# Substitutions in a minibinder against an HPr domain-containing protein

A leucine on a surface helix marks this site on the HPr domain-containing protein of Oribacterium sp. oral taxon 078, and an 86-residue minibinder lays two helices around it. All structures and binding outcomes here come from computed predictions, and none is a measurement.

Target sequence: MFSEKASGGTKMSTLNVMIPSAAGADDFVKKASGLPFDINLSAGSRVVDAKSILGILYLGVGKILQLTAASEELPYMKNTFSDYLV

Starting binder: NKELTEEEKEILKFIELVEKEAEKYFEEAKREREKGEVEMKEVVLEFLERLEKEVEKYEKKFEGVIAEEFKKLREKIKEMIEELKQ

That leucine is target Leu54, which forms a nonpolar patch with target Ile53, Leu57 and Tyr58, just after the loop residue Ser52. Another helical stretch of the target contributes Ala22, Ala23, Asp26, Val29 and Lys30. Every substitution is in the binder and is compared with the current lead, initially the starting design.

## Trial 1: Tyr25Phe

In this model, Tyr25Phe appears to leave the binder worse at binding the target. Tyr25, on the binder's first helix, rests against target Ala22 and hydrogen-bonds to its backbone. Phenylalanine keeps the packing but lacks the hydroxyl, so it probably suffers from giving up a bond and gaining nothing in return. The lead keeps tyrosine.

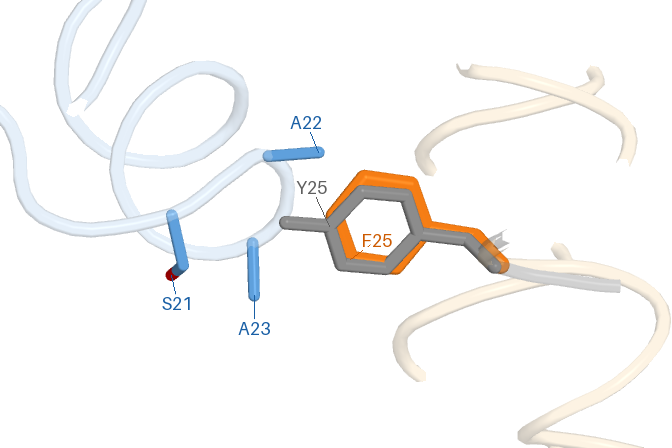
Tyr25Phe, with the old side chain in gray, the new one in orange, and target Ser21, Ala22 and Ala23 in blue. Here and below, any dashes link polar atoms that lie close in one sampled model; only those that persist from model to model count as bonds in the text.

## Trial 2: Glu54Ser

With Glu54Ser, predicted affinity falls sharply. Glu54, on the binder's second helix, lies against target Ser52, Ile53 and Leu54, hydrogen-bonding to the serine and to the backbone of the other two. A carboxylate suits the start of a helix, where backbone NH groups lack partners. Serine is probably too short to reach them, and the variant cannot be placed reliably on the target.

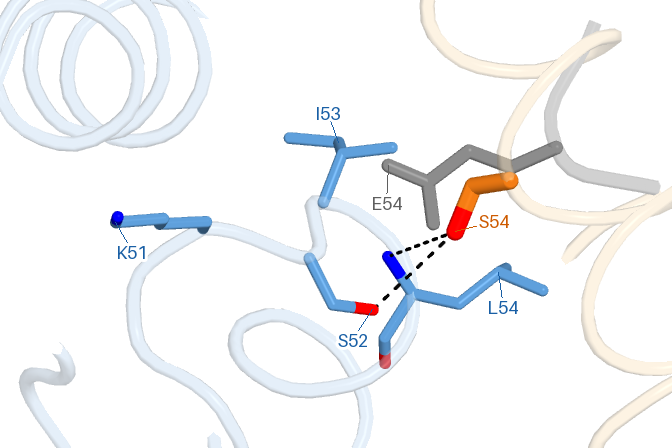
Glu54Ser beside target Lys51, Ser52, Ile53 and Leu54.

## Trial 3: Glu46Tyr/Arg50Phe

Grafting Glu46Tyr/Arg50Phe onto the current lead greatly loosens its modelled grip. On the lead's second helix, Glu46 forms a salt bridge with target Lys30, though it sits near the like-charged Asp26. Binder Arg50 pairs with that aspartate and lies along target Val29, Lys30 and Ile53. Neutral aromatic rings can make neither salt bridge, which may be why no dependable complex emerges, but the cost cannot be assigned to either substitution.

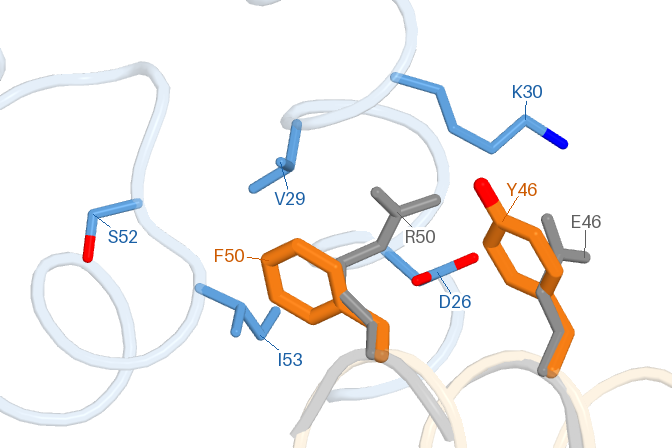
Glu46Tyr/Arg50Phe laid onto the earlier design's pose, near target Asp26, Val29, Lys30 and Ile53.

## Trial 4: Tyr58Phe

Under Tyr58Phe, computed binding deteriorates relative to the current lead. Either ring at this second-helix position touches target Leu54, but in the variant binder Glu54 loses its hydrogen bond to the backbone of target Ile53. Removing the hydroxyl may therefore act indirectly, by disturbing the glutamate a turn away.

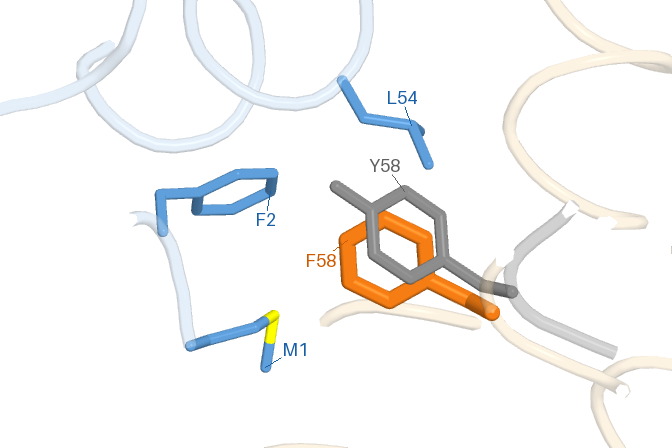
Binder Tyr58Phe with target Met1, Phe2 and Leu54.

## Trial 5: Val18Ile

The model suggests that Val18Ile makes a weaker binder. Valine on the first helix meets target Leu54, and so does isoleucine. The extra carbon may crowd a snug fit, but the contacts themselves do not explain the loss.

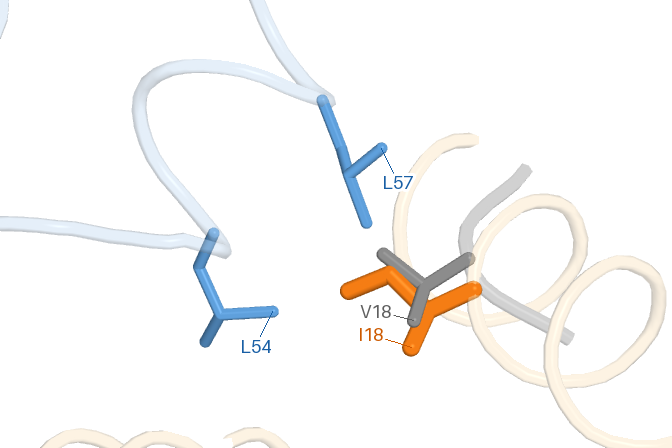
Val18Ile next to target Leu54 and Leu57.

## Trial 6: Phe47Leu/Arg50Pro

Phe47Leu/Arg50Pro brings a large drop in expected affinity. Phe47, on the binder's second helix, spans the site, touching target Ala22, Asp26, Ile53 and Leu57. Leucine offers less surface, while proline cannot replace the arginine's salt bridge to target Asp26 and tends to break helices. Either change could account for the variant's uncertain placement.

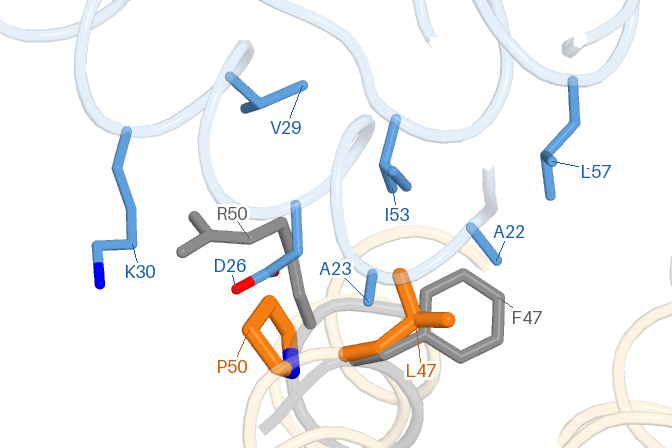
Phe47Leu/Arg50Pro overlaid on the earlier design's pose, with target residues including Ala22, Asp26, Ile53 and Leu57.

## Trial 7: Arg50Lys/Leu51Ile

Adding Arg50Lys/Leu51Ile to the current lead is predicted to loosen its hold severely. In the lead, Arg50 pairs with target Asp26, and the adjacent Leu51 touches target Leu54. Lysine keeps the charge but lacks arginine's flat, forked hydrogen-bonding group, and isoleucine moves a branch closer to the backbone. Both changes look conservative, yet together they leave no trustworthy arrangement of the chains, and their separate effects are unknown.

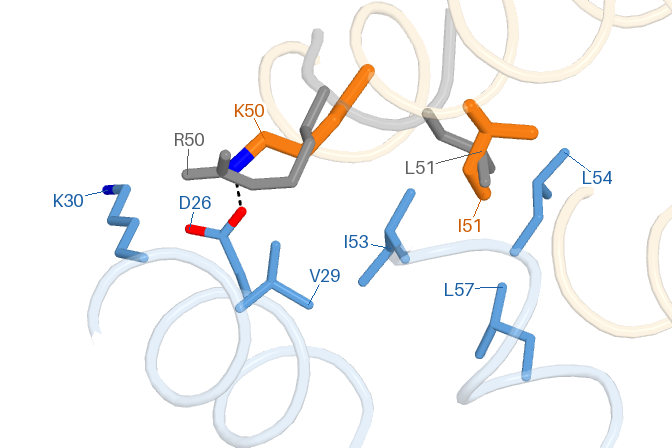
Arg50Lys/Leu51Ile facing target Asp26, Val29, Lys30, Ile53, Leu54 and Leu57.

## Trial 8: Phe14Ala/Glu54Ile

With Phe14Ala/Glu54Ile, modelled binding falls far below that of the current lead. Phe14, on the binder's first helix, covers target Leu54, Leu57 and Tyr58. Alanine removes that ring, and isoleucine cannot accept the hydrogen bonds that binder Glu54 does. The model finds no convincing way to seat the variant, and either loss could be responsible.

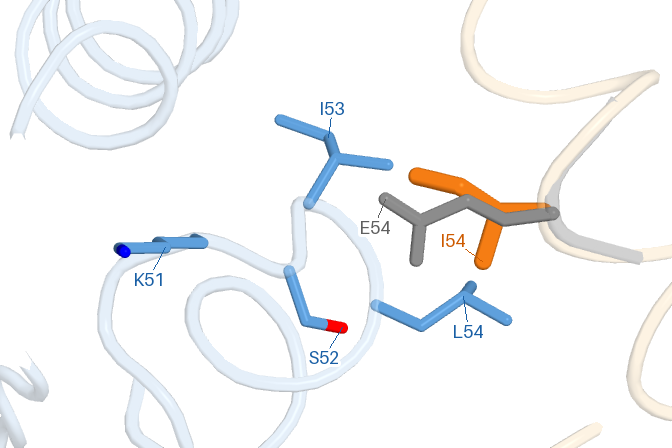
Glu54Ile laid onto the earlier design's pose, beside target Lys51, Ser52, Ile53 and Leu54.

## Trial 9: Leu51Val

In this model, Leu51Val appears to make the binder better at binding the target. Leucine at this second-helix position leans on target Leu54, whereas valine meets target Ile53. The shorter side chain may let the helix settle more comfortably while keeping the contact nonpolar. This variant becomes the current lead.

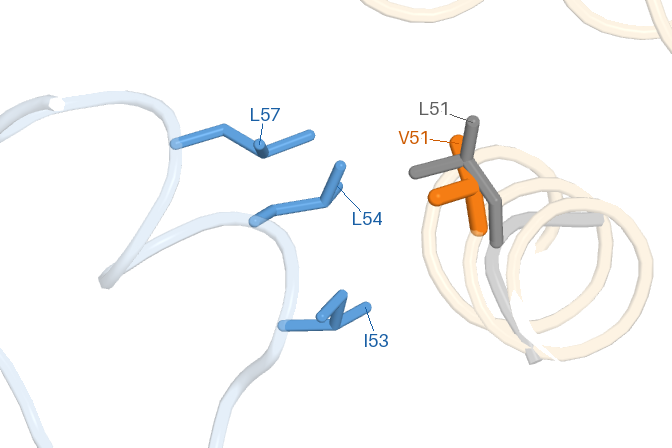
Leu51Val with target Ile53, Leu54 and Leu57.

## Trial 10: Val51Trp

After Val51Trp, predicted affinity is much worse. Valine fits against target Ile53, but the tryptophan variant has no well-defined position on the target. A bulky indole probably overfills a space that suits valine better than leucine. The lead keeps Val51.

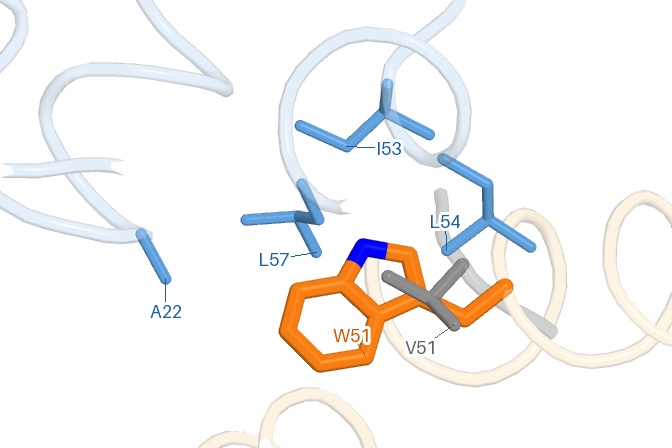
Val51Trp among target Ala22, Ile53, Leu54 and Leu57.

## Trial 11: Glu63Ser

Grafting Glu63Ser onto the current lead leaves its computed grip about the same. The position lies in a binder loop, where neither residue makes lasting contact with the target, so little effect is unsurprising. The substitution is not carried forward.

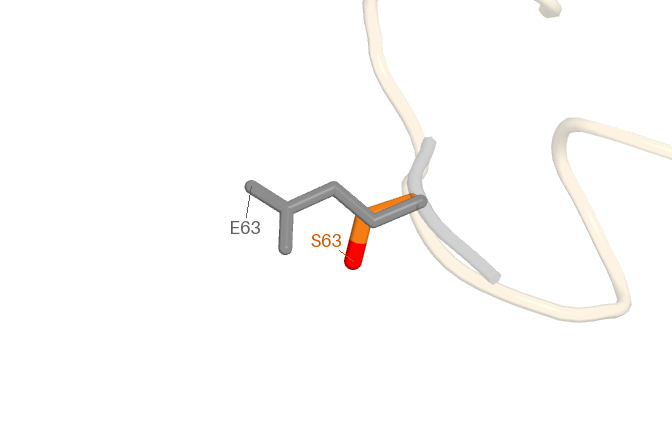
Glu63Ser, with no target residue near enough to be drawn.

## Trial 12: Glu54Tyr

Under Glu54Tyr, predicted binding deteriorates steeply, and the bound arrangement becomes uncertain. Tyrosine can form hydrogen bonds, but a single hydroxyl on a large ring probably cannot imitate a carboxylate engaging target Ser52 and the backbone of Ile53 and Leu54 together.

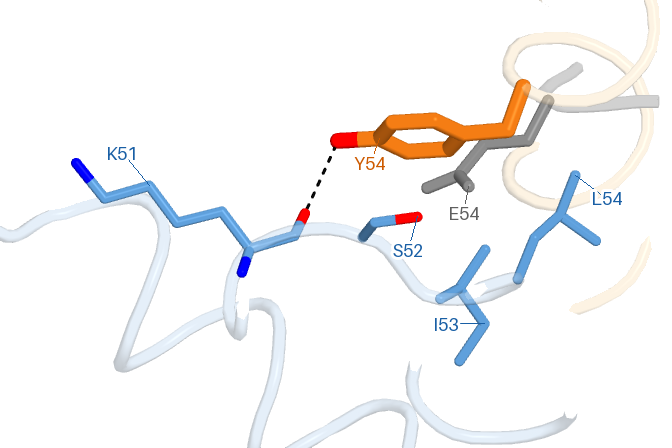
Glu54Tyr near target Lys51, Ser52, Ile53 and Leu54.

## Trial 13: Glu21Lys

According to the model, Glu21Lys leaves the binder far worse at binding. Glu21, on the binder's first helix, only grazes target Leu57, and lysine makes no consistent contact. So small a difference does not explain so large a loss. The charge reversal might disturb the binder's own helices or its longer-range attraction to the target.

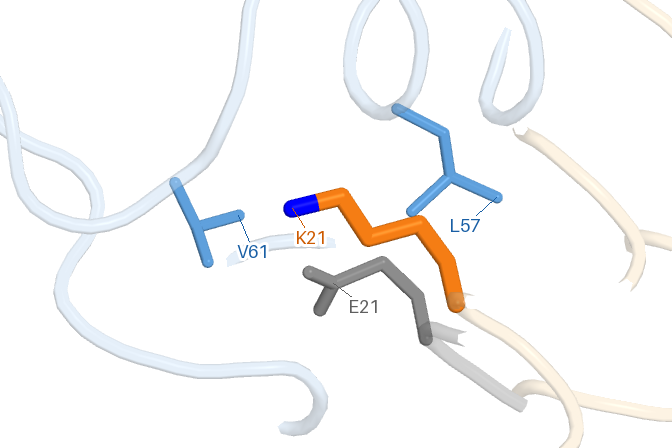
Glu21Lys with target Leu57 and Val61.

## Trial 14: Glu54Leu

Glu54Leu lowers expected affinity by a wide margin. Leucine is close to glutamate in size, but its side chain cannot hydrogen-bond to target Ser52 or the neighbouring backbone, and the variant gives no reliable complex. Taken with the serine and tyrosine results, this suggests that the position needs both glutamate's reach and its carboxylate.

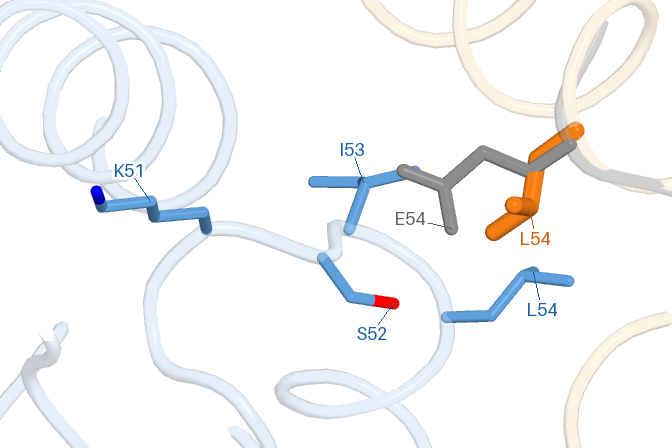
Glu54Leu overlaid on the earlier design's pose, by target Lys51, Ser52, Ile53 and Leu54.

## Trial 15: Tyr25Met

Putting Tyr25Met into the current lead greatly improves its predicted grip. Methionine gives up the hydrogen bond to the backbone of target Ala22, but nestles against both Ala22 and Ala23. The bond is evidently dispensable. Phenylalanine loses it without compensation, whereas a flexible nonpolar chain can plausibly mould itself to the small alanines. The variant, carrying Met25 and Val51, becomes the current lead.

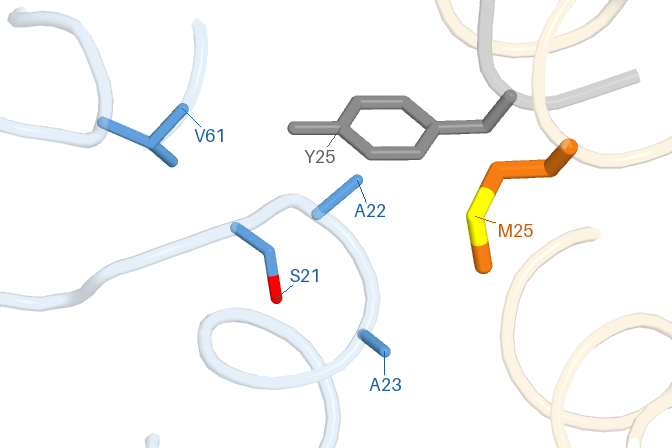
Tyr25Met beside target Ser21, Ala22, Ala23 and Val61.

## Trial 16: Val55Ser

With Val55Ser, modelled binding holds roughly steady. Valine on the second helix rests on target Leu54, which serine only brushes. Elsewhere, binder Val18 gains contact with target Leu57, while binder Arg50 stops packing against target Asp26. These shifts may offset one another, or the valine may contribute little. The lead retains Val55.

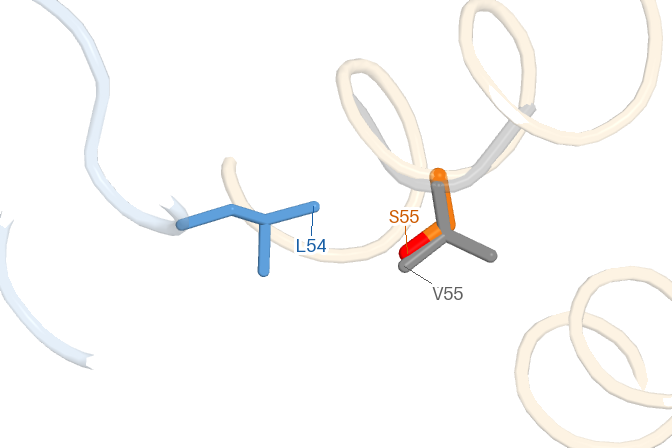
Val55Ser next to target Leu54.

## Trial 17: Lys2Asn/Glu46Ser

In this model, Lys2Asn/Glu46Ser appears to strengthen binding. Binder position 2 is in a loop and has no persistent target contact before or after. At position 46, serine gives up the salt bridge to target Lys30, but replaces a like-charge approach to target Asp26 with a hydrogen bond. Binder Arg50 also loses its packing against that aspartate. Relief of repulsion is a plausible reason for the gain, although neither substitution is tested alone. Both pass into the current lead.

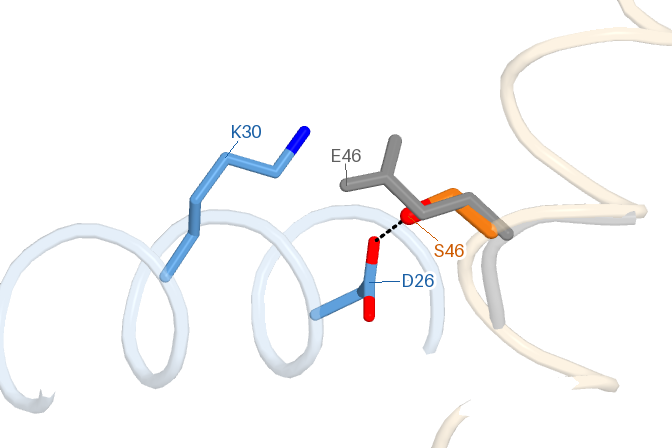
Glu46Ser with target Asp26 and Lys30.

## Trial 18: Arg50Gln

With Arg50Gln, computed affinity worsens. Glutamine keeps the contacts with target Val29 and Ile53 and removes a positive charge near target Lys30, but the salt bridge to target Asp26 becomes a neutral hydrogen bond. The backbone of binder Phe47 also gains a hydrogen bond to that aspartate. The charged pair seems to be worth more than these compensations, and Arg50 stays.

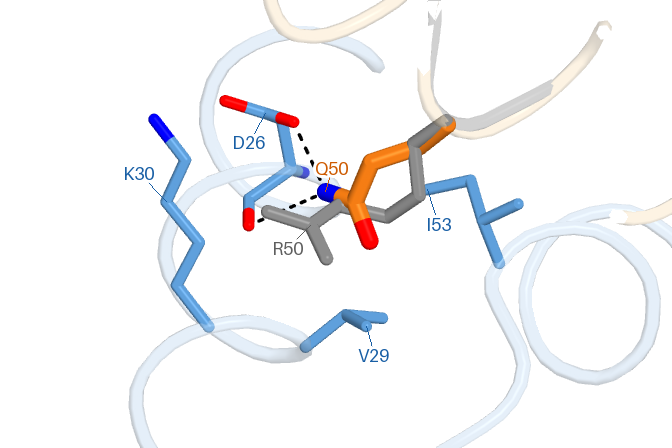
Arg50Gln facing target Asp26, Val29, Lys30 and Ile53.

## Final design: Lys2Asn/Tyr25Met/Glu46Ser/Leu51Val

The best design overall is the lead from trial 17. Its interface is modelled with confidence, and it is predicted to bind far better than the starting design.

Final binder: NNELTEEEKEILKFIELVEKEAEKMFEEAKREREKGEVEMKEVVLSFLERVEKEVEKYEKKFEGVIAEEFKKLREKIKEMIEELKQ

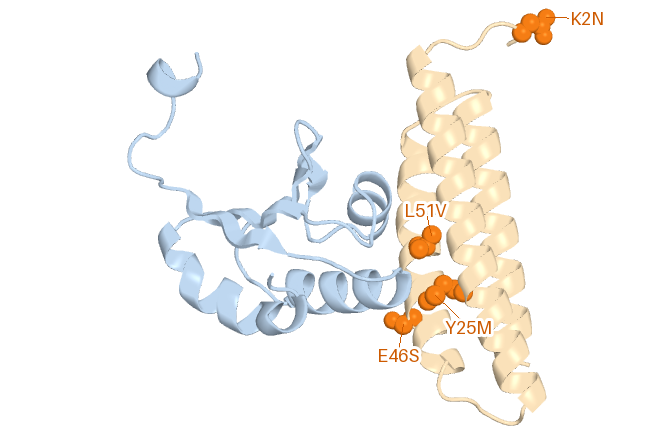
The final complex, with the target in pale blue, the binder in pale orange, and side chains that differ from the start as orange spheres.

## What this target wants from a binder

The predictions most consistently favor glutamate at binder position 54, bonded to target Ser52 and the backbone of Ile53 and Leu54. At target Asp26 they favor a salt bridge from binder Arg50, and probably a small, neutral hydrogen-bonding residue at position 46, although serine is tested there only alongside Lys2Asn.

On the nonpolar surfaces, the predictions reward fit over bulk: flexible methionine at binder position 25 against target Ala22 and Ala23, compact valine at 51 against target Ile53, and valine at 18 and tyrosine at 58 against target Leu54. Binder Phe14 and Phe47 make broad contacts and seem worth keeping, though neither is changed alone. Binder positions 55 and 63 tolerate serine.

The predictions argue against replacing binder Glu54, putting tryptophan at 51, removing the charge at 50 or reversing it at 21. Even conservative swaps, such as isoleucine at 18 or phenylalanine at 25 or 58, are expected to weaken binding.